Let's begin with a phenylalanine, its ring offered from a surface loop near an arginine and an isoleucine. It belongs to our target, a bacterial molybdopterin synthase sulfur carrier subunit, and our binder is an antibody Fv. Every structure here is modelled, and every effect on binding comes from calculation rather than experiment.

Here is the target: MNLTIKYYAFLRDKAGVSSEVIDVDIRTAEELYNLLNEKYQFQIDKSQLRVAVNDEFVDFNTSLVGNDKVVFIPPVAGG

And here is the starting antibody: VH: EVQLVESGGGLVKPGGSLKLSCAASGFTFSDYSMSWVRQTPEKRLEWVAMISSDGSKTYYPDSVKGRFTISRDNAKNTLYLQMSSLRSEDTAMYYCARLDYVHVPDYWGQGTLVTVSS VL: DIQMTQSPASQSASLGESVTITCLASQTIGYGLAWYQQKPGKSPQLLIYAGDFLADGVPSRFSGSGSGTKFSFKISSLQAEDFVSYYCQQYNSKIKTFGGGTKLEIK

The two are predicted to dock like this:
Amino acid sequence: MNLTIKYYAFLRDKAGVSSEVIDVDIRTAEELYNLLNEKYQFQIDKSQLRVAVNDEFVDFNTSLVGNDKVVFIPPVAGG
Amino acid sequence: EVQLVESGGGLVKPGGSLKLSCAASGFTFSDYSMSWVRQTPEKRLEWVAMISSDGSKTYYPDSVKGRFTISRDNAKNTLYLQMSSLRSEDTAMYYCARLDYVHVPDYWGQGTLVTVSS
Amino acid sequence: DIQMTQSPASQSASLGESVTITCLASQTIGYGLAWYQQKPGKSPQLLIYAGDFLADGVPSRFSGSGSGTKFSFKISSLQAEDFVSYYCQQYNSKIKTFGGGTKLEIK
């Protein structure tokens, strides 16, 4: 499925982009995070983050569908 | 440093119109969604408009929808609020706000006062 | 629209005490809750976002908790500058709404 991902603060620094569109075979926000964490080495547990899908806060076990916009929100506001 | 400076407030009669401006500096304006928030004389905070970073999406509460228009000029680093059909209940301090982290206002200007009175 | 019920409307306390302010949402907002401080004659300043994340530069005596419909804001070891007004705000939906505010007064 195609997903749009937006990164903030140190997640953006680790990813090297502020947003990207990816095509992946995953079911939940947790599975997406695990894939991206492995790819970019964010090295932060999901329990220290919040996740939003289409501008609404959700649980990490939330199912994703194609064209969802997914945002991972870290603690500590960046400049 | 992030700065947001509102202007264009004043005294206007019911049914009148007014256009507010917000000059932004100290950040890349075109990267951020922006909002207007007002504070009534009773100190209640009310959200009145939001605009996406590229200006393509706008959102309003029912209380102002059809009367207020948010817009932005990214080349001039300026946010606008066009107000029309003003009512006495629109009297408030109007704040410009920058949105971050799924649209939370992280920086606010000092406000511009709008008074709607006969 | 999501209604935010903030309580109490006012609170008295002494220096060094702790206070807790509550916001209730009329429907679940997940973690989409922020807290603001407003000093007299100034605009609001963000203290807490995403339910319990401290904004940059905010002292650790400020804390947030909760998710879903019930949220709490706590100030530990009250300082003189803390006796001002506080607001919650939900930003989980396209229509943003604020709590009614709490004025904190020194005893």
């Amino acid at each position: 499925m195609n997903l749009t991902i937006k990164y903030y603060a140190f997640l953006r620094d680790k990813a090297g982009v502020s947003s990207e569109v990816i095509d992946v075979d995953i079911r939940t926000a947790e599975e997406l995070y695990n894939l991206l964490n492995e790819k970019y080495q964010f090295q932060i547990d999901k329990s220290q983050l919040r996740v939003a899908v289409n501008d609404e806060f959700v649980d990490f076990n939330t199912s994703l569908v194609g064209n969802d916009k997914v945002v991972f929100i870290p603690p500590v506001a960046g400049g | 440093e992030v700065q947001l400076v509102e202007s264009g407030g004043g005294l206007v009669k019911p049914g009148g119109s007014l256009k507010l401006s917000c000059a932004a500096s100290g950040f890349t304006f075109s990267d951020y969604s922006m909002s207007w928030v007002r504070q009534t004389p009773e100190k209640r905070l009310e959200w009145v408009a939001m605009i996406s970073s590229d200006g393509s999406k706008t959102y309003y509460p029912d209380s102002v929808k059809g009367r207020f228009t948010i817009s932005r000029d990214n080349a001039k680093n300026t946010l606008y609020l066009q107000m029309s059909s003003l009512r006495s209940e629109d009297t408030a301090m109007y704040y410009c706000a920058r949105l971050d982290y799924v649209h939370v206002p992280d920086y606010w200007g000092q406000g511009t006062l709008v008074t709607v009175s006969s | 629209d999501i209604q935010m019920t903030q309580s109490p409307a006012s609170q008295s306390a002494s220096l060094g005490e702790s206070v807790t302010i509550t916001c209730l949402a009329s429907q679940t907002i997940g973690y989409g809750l922020a807290w603001y401080q407003q000093k007299p004659g100034k605009s609001p300043q963000l203290l807490i976002y995403a339910g319990d994340f401290l904004a940059d530069g905010v002292p650790s005596r400020f804390s947030g908790s909760g998710s879903g419909t019930k949220f709490s804001f706590k100030i530990s070891s009250l300082q003189a500058e803390d006796f001002v007004s506080y607001y919650c705000q939900q930003y989980n939906s396209k229509i943003k709404t604020f709590g009614g505010g709490t004025k904190l007064e020194i005893k």

We number each chain sequentially, without an antibody numbering scheme, and call the antibody's residues heavy or light. Our phenylalanine is target Phe57, surrounded by light Tyr31, Ala50, Tyr91 and Asn92. Target Arg50 forms a salt bridge with light Asp52, while target Ile73 meets light Tyr49, light Phe53 and heavy Val102. Each mutant is built on the best design so far, the working design, and compared with it.

We start with light G32F/Y49V/N92K, which is predicted to be highly deleterious. In the working design, light Gly32 grazes target Phe57, light Asn92 hydrogen-bonds to that residue's backbone, and light Tyr49, in the framework, bonds to the backbone of target Pro74 and Val76. The mutant cannot be placed reliably, so we can't separate added bulk from lost bonds.

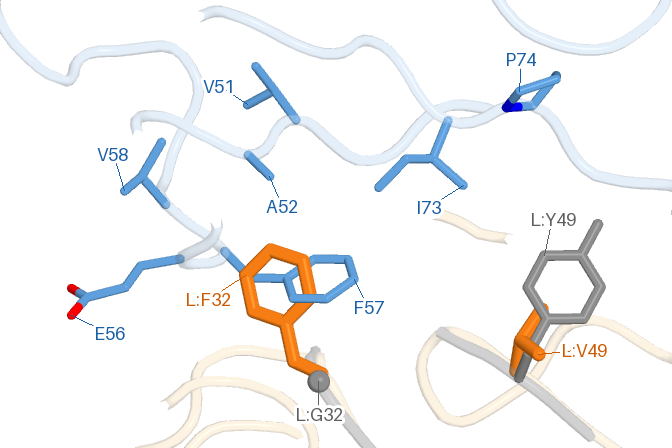
Light G32F/Y49V is overlaid on the earlier pose near target Phe57, Ile73 and Pro74, with old side chains gray, new ones orange and target residues blue. These views use one predicted model apiece and draw its polar contacts as dashes; a bond that most other predictions lack is treated as absent in the text.

Next, heavy H103N with light L54S/N92Y underperforms badly in silico. Heavy His103 had rested against target Asp55, light Leu54 had brushed target Val76, and light Asn92 had supplied its hydrogen bond. With no dependable model of the new complex, we can't blame any one change.

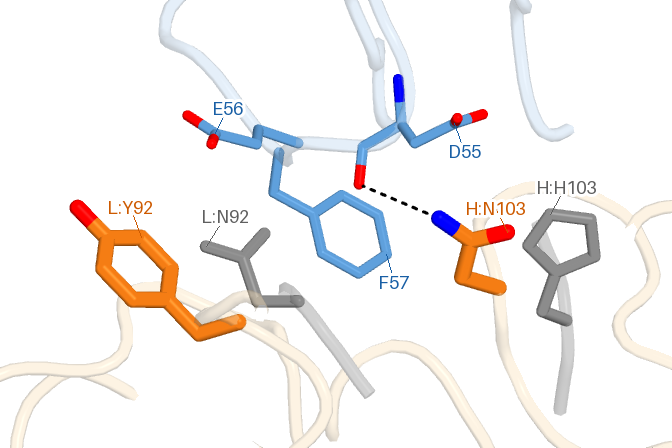
Heavy H103N and light N92Y appear with target Asp55, Glu56 and Phe57.

What about light N92S alone? It is expected to hurt severely. A shorter side chain in CDR-L3 might miss the backbone of target Phe57 in this setting, but the mutant's position is too uncertain to tell.

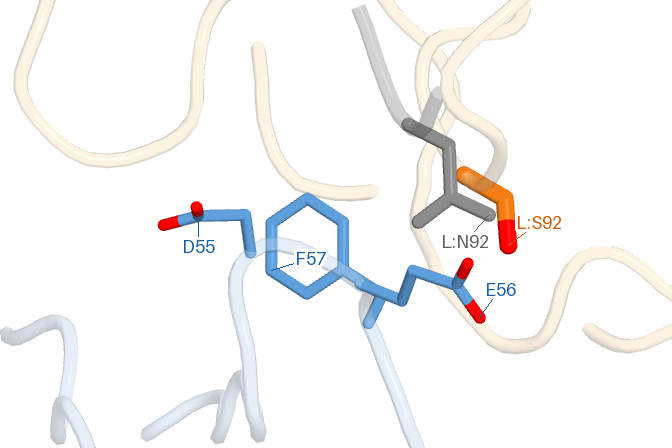
Light N92S is shown beside target Asp55, Glu56 and Phe57.

Light G30Y, in CDR-L1, is predicted to be neutral. Glycine hardly reaches target Phe57, whereas tyrosine lies along Phe57, Val58 and Asp59, and heavy Tyr101 also picks up target Val76. The contacts don't explain why this brings no advantage, and the starting antibody remains the working design.

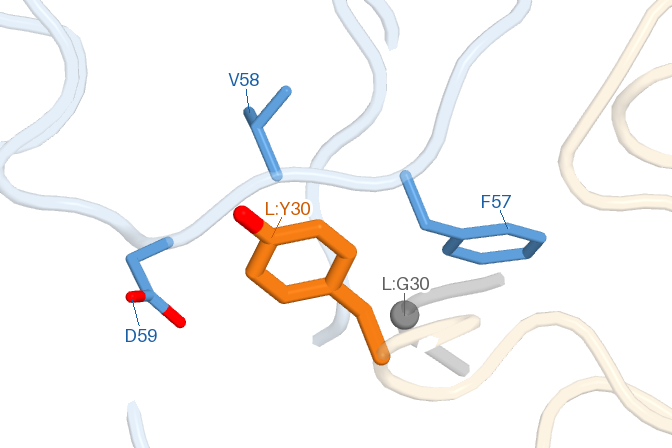
Light G30Y is shown with target Phe57, Val58 and Asp59.

In the same loop, light G32D is predicted to be very harmful. No trustworthy arrangement emerges. Since both aspartate and phenylalanine here occur in poorly performing mutants, we might infer that there is little room beside target Phe57, though only aspartate is tested alone.

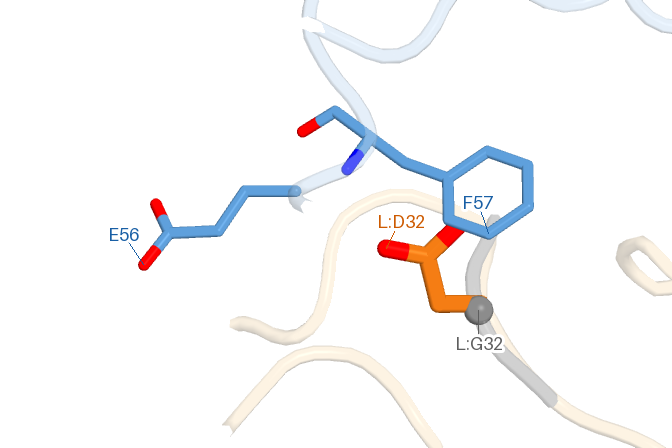
Light G32D is overlaid on the earlier pose beside target Glu56 and Phe57.

Over in CDR-H3, heavy Y101M outperforms the working design in silico. Methionine keeps tyrosine's contact with target Tyr8 and adds Val76. A flexible hydrophobic chain may fit this surface better, although our light G30Y mutant also reached target Val76 without benefit. We carry heavy Met101 forward.

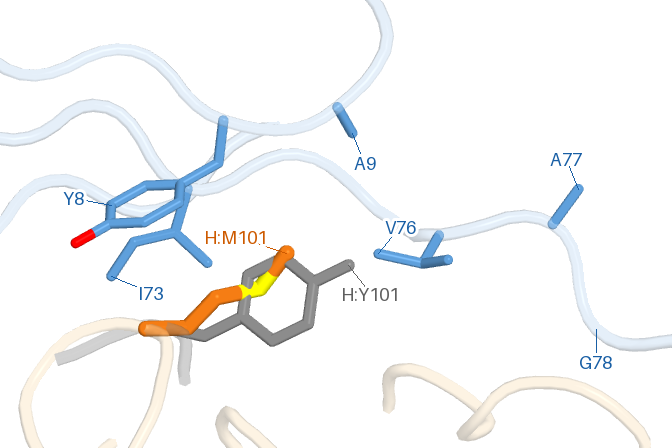
Heavy Y101M appears among target Tyr8, Ala9, Ile73 and Val76.

Now take light Y31D/D56S/Y91L, which is expected to hurt. Light Asp31 gains a salt bridge to target Arg50 but gives up Phe57, and light Leu91 only skims that ring. Light Ser56 meets target Gly78, while light Ala50 and Asn92 add contacts with target Arg50 and Glu56, respectively. Uncovering the ring may outweigh those gains, but the changes come together, and we keep none.

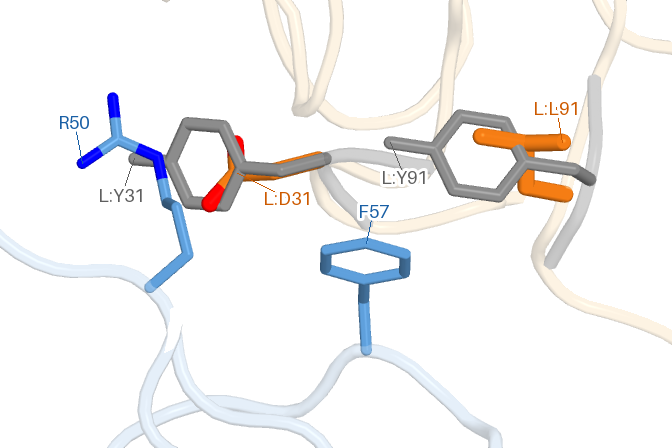
Light Y31D/Y91L is shown with target Arg50 and Phe57.

Heavy H103N by itself is predicted to be harmless. Asparagine largely withdraws from target Asp55, while heavy Met101 gains target Ile73. The histidine's contact therefore looks dispensable, but with no advantage to the change, histidine stays.

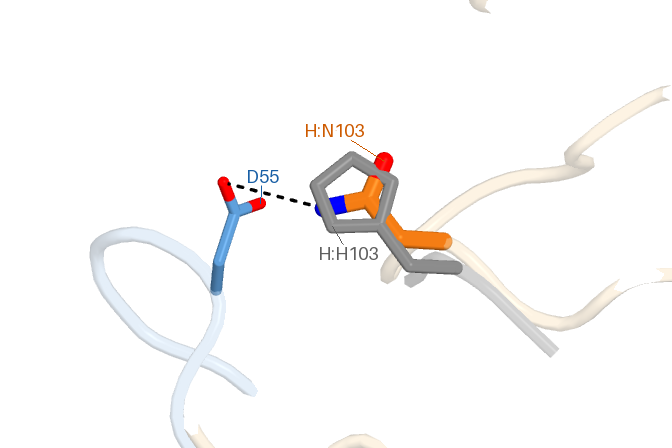
Heavy H103N is shown beside target Asp55.

With light Y31L, the prediction is strongly deleterious. Tyrosine lies against both target Arg50 and Phe57, and a flat aromatic ring suits both neighbours. Leucine may be unable to do that job, though we have no reliable structure to check.

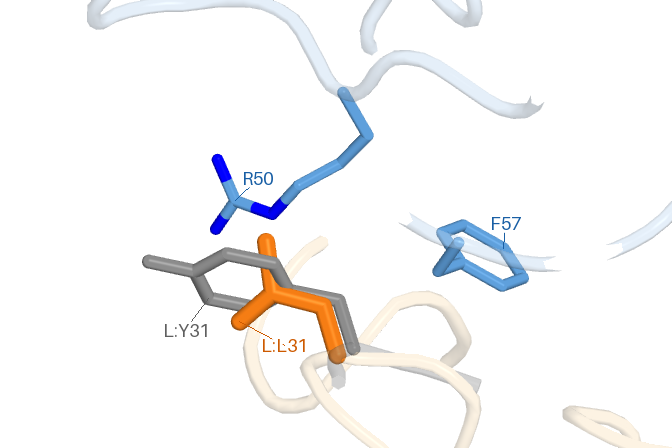
Light Y31L is overlaid on the earlier pose near target Arg50 and Phe57.

In CDR-L2, light F53Y underperforms in silico. The ring still meets target Arg50, Ile73, Pro74 and Pro75, and tyrosine adds hydrogen bonds to Arg50 and the Gln48 backbone. But contact with target Leu49 disappears. Perhaps the new bonds don't repay the cost of taking a hydroxyl out of water and disturbing the fit.

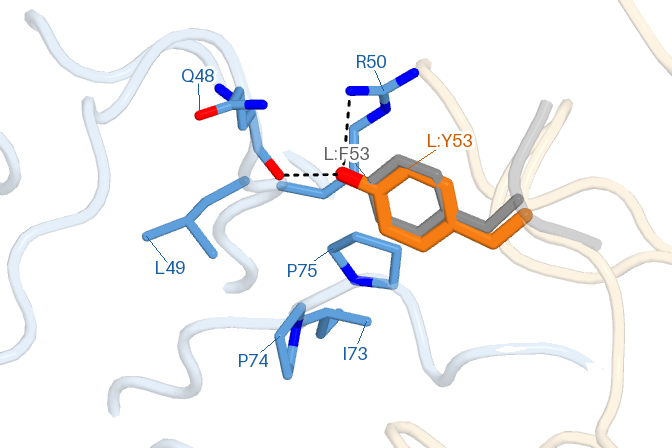
Light F53Y appears with target Gln48, Leu49, Arg50 and Ile73 through Pro75.

Heavy D100E with light G30Y/D56S is predicted to be beneficial. The longer heavy Glu100 settles against target Tyr8, which aspartate scarcely reached. Light Tyr30 again covers target Phe57 through Asp59, and light Ser56 stays at the fringe, near target Val76. Remember that light G30Y alone made no difference earlier, so we can't assign the credit. All three changes enter the working design.

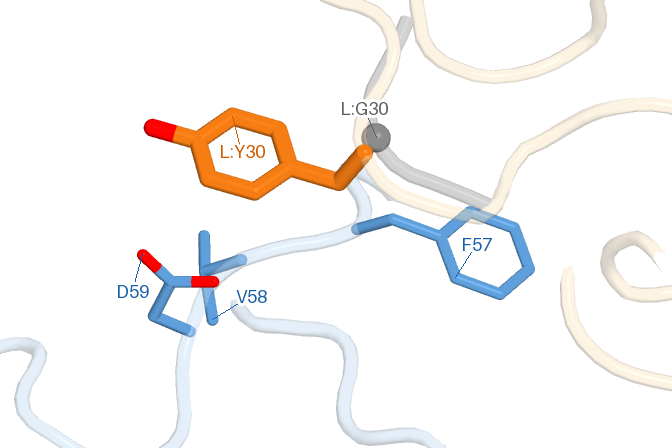
Light G30Y is drawn alongside target Phe57, Val58 and Asp59.

Light A50G is expected to hurt greatly. The backbone hydrogen bond from this CDR-L2 position to target Arg50 survives, but contact with target Phe57 goes. The methyl group probably fills a small space against the ring, and glycine may also loosen the loop.

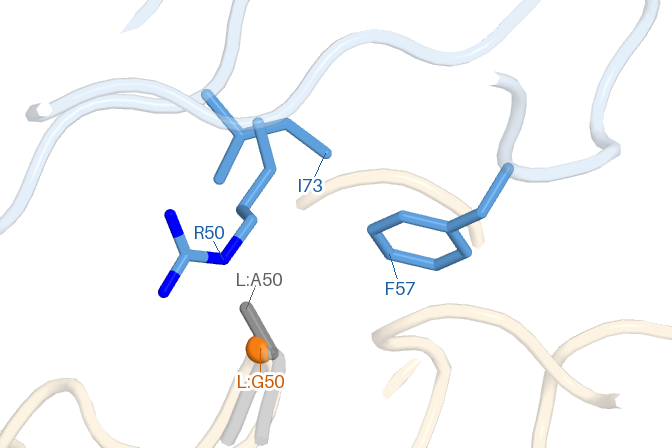
Light A50G is shown with target Arg50, Phe57 and Ile73.

Back in CDR-L1, light Y31Q is predicted to be harmful. Glutamine stays against target Arg50 but loses Phe57, just as aspartate did. Together with the leucine result, that suggests this position needs a ring that spans both.

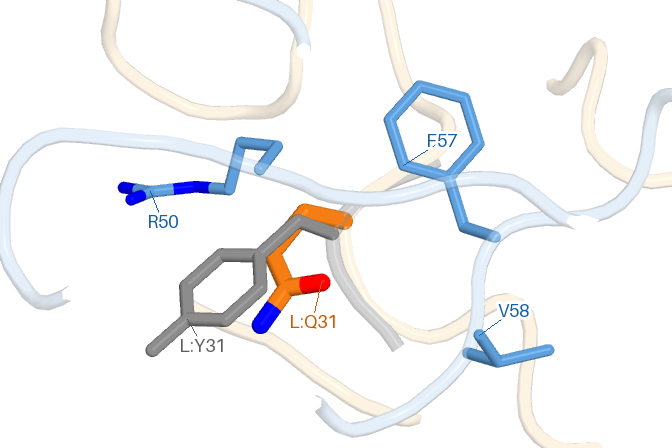
Light Y31Q appears beside target Arg50, Phe57 and Val58.

Light Y91R underperforms by a wide margin in silico. Tyrosine had pressed against target Phe57, whereas arginine merely brushes target Asp55, with no salt bridge. Heavy Val102 now reaches target Phe57, but apparently cannot stand in for the lost aromatic partner.

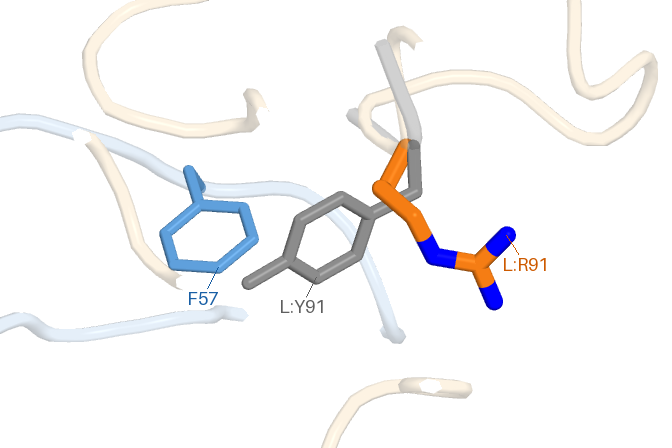
Light Y91R is shown with target Phe57.

For light F53L, we get a severely deleterious prediction. Of the target patch that phenylalanine covered, leucine retains only Pro75, and a new contact between light Ala50 and target Arg50 doesn't compensate. Recalling the tyrosine mutant, we infer that this position favors a side chain both broad and nonpolar.

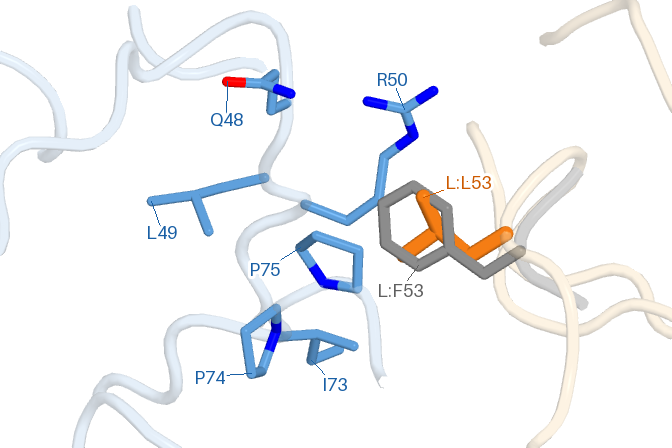
Light F53L is drawn among target Leu49, Arg50 and Ile73 through Pro75.

Now light N92S returns on the current working design, and it is expected to help. Asparagine by this stage both touches target Phe57 and bonds to its backbone. Serine keeps the contact and makes its hydrogen bond backbone to backbone, while light Lys94 gains a bond to the backbone of target Asn54. Why the reversal? The changes adopted since the earlier attempt may let CDR-L3 sit differently, though we can't say which matters. We keep light Ser92.

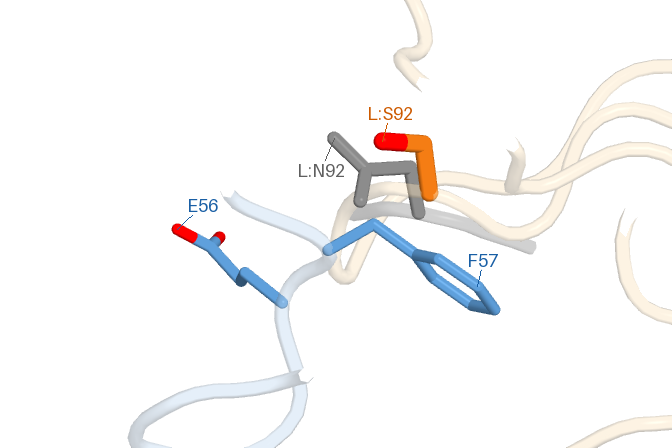
Light N92S appears next to target Glu56 and Phe57.

Light Y49R/D52M/L54F is predicted to be extremely harmful. It removes the tyrosine that holds target Ile73, Pro74 and Val76, removes the acid paired with target Arg50, and enlarges a peripheral leucine. Either loss could be costly, but the complex can't be modelled with confidence, and the working design stands.

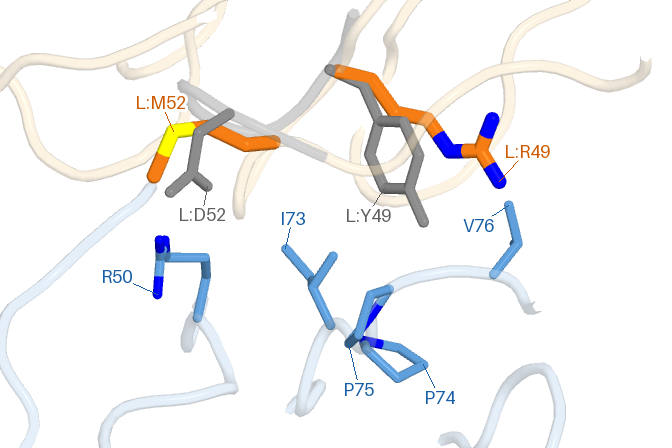
Light Y49R/D52M is overlaid on the earlier pose near target Arg50 and Ile73 through Val76.

So our best design carries heavy D100E/Y101M and light G30Y/D56S/N92S. It far outperforms the starting antibody in silico, and its interface is predicted with confidence.

Here is its sequence: VH: EVQLVESGGGLVKPGGSLKLSCAASGFTFSDYSMSWVRQTPEKRLEWVAMISSDGSKTYYPDSVKGRFTISRDNAKNTLYLQMSSLRSEDTAMYYCARLEMVHVPDYWGQGTLVTVSS VL: DIQMTQSPASQSASLGESVTITCLASQTIYYGLAWYQQKPGKSPQLLIYAGDFLASGVPSRFSGSGSGTKFSFKISSLQAEDFVSYYCQQYSSKIKTFGGGTKLEIK

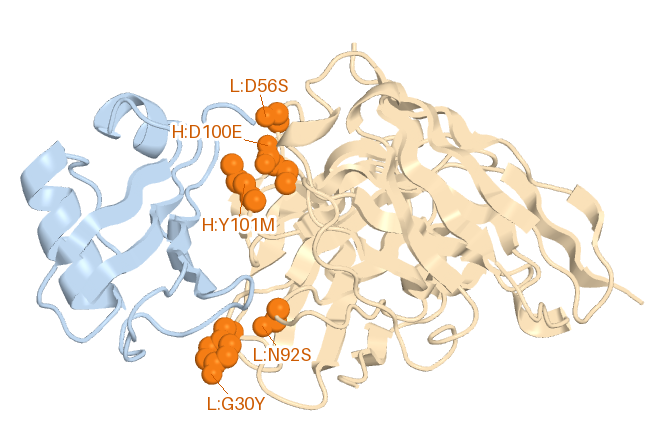
The whole final complex has the target in pale blue and the antibody in pale orange, with side chains that differ from the start as orange spheres.

What, then, does this target want? The predictions favor a close enclosure of target Phe57: aromatic rings at light 31 and 91, alanine's methyl at light 50, and glycine left at light 32. They also favor phenylalanine at light 53, spanning target Leu49, Arg50 and Ile73 through Pro75. The best model retains light Tyr49 for its bonds to the target backbone, light Asp52 for its salt bridge and heavy Val102 for hydrophobic contact, although none is tested alone.

Near target Tyr8, the predictions prefer flexible, hydrophobic methionine at heavy 101. Heavy Glu100 and light Tyr30 and Ser56 are supported only as a group, and light Ser92 only in the later background. What the predictions discourage is uncovering target Phe57, crowding it with a charge, or trading a well-fitted ring for a smaller side chain or an extra polar bond.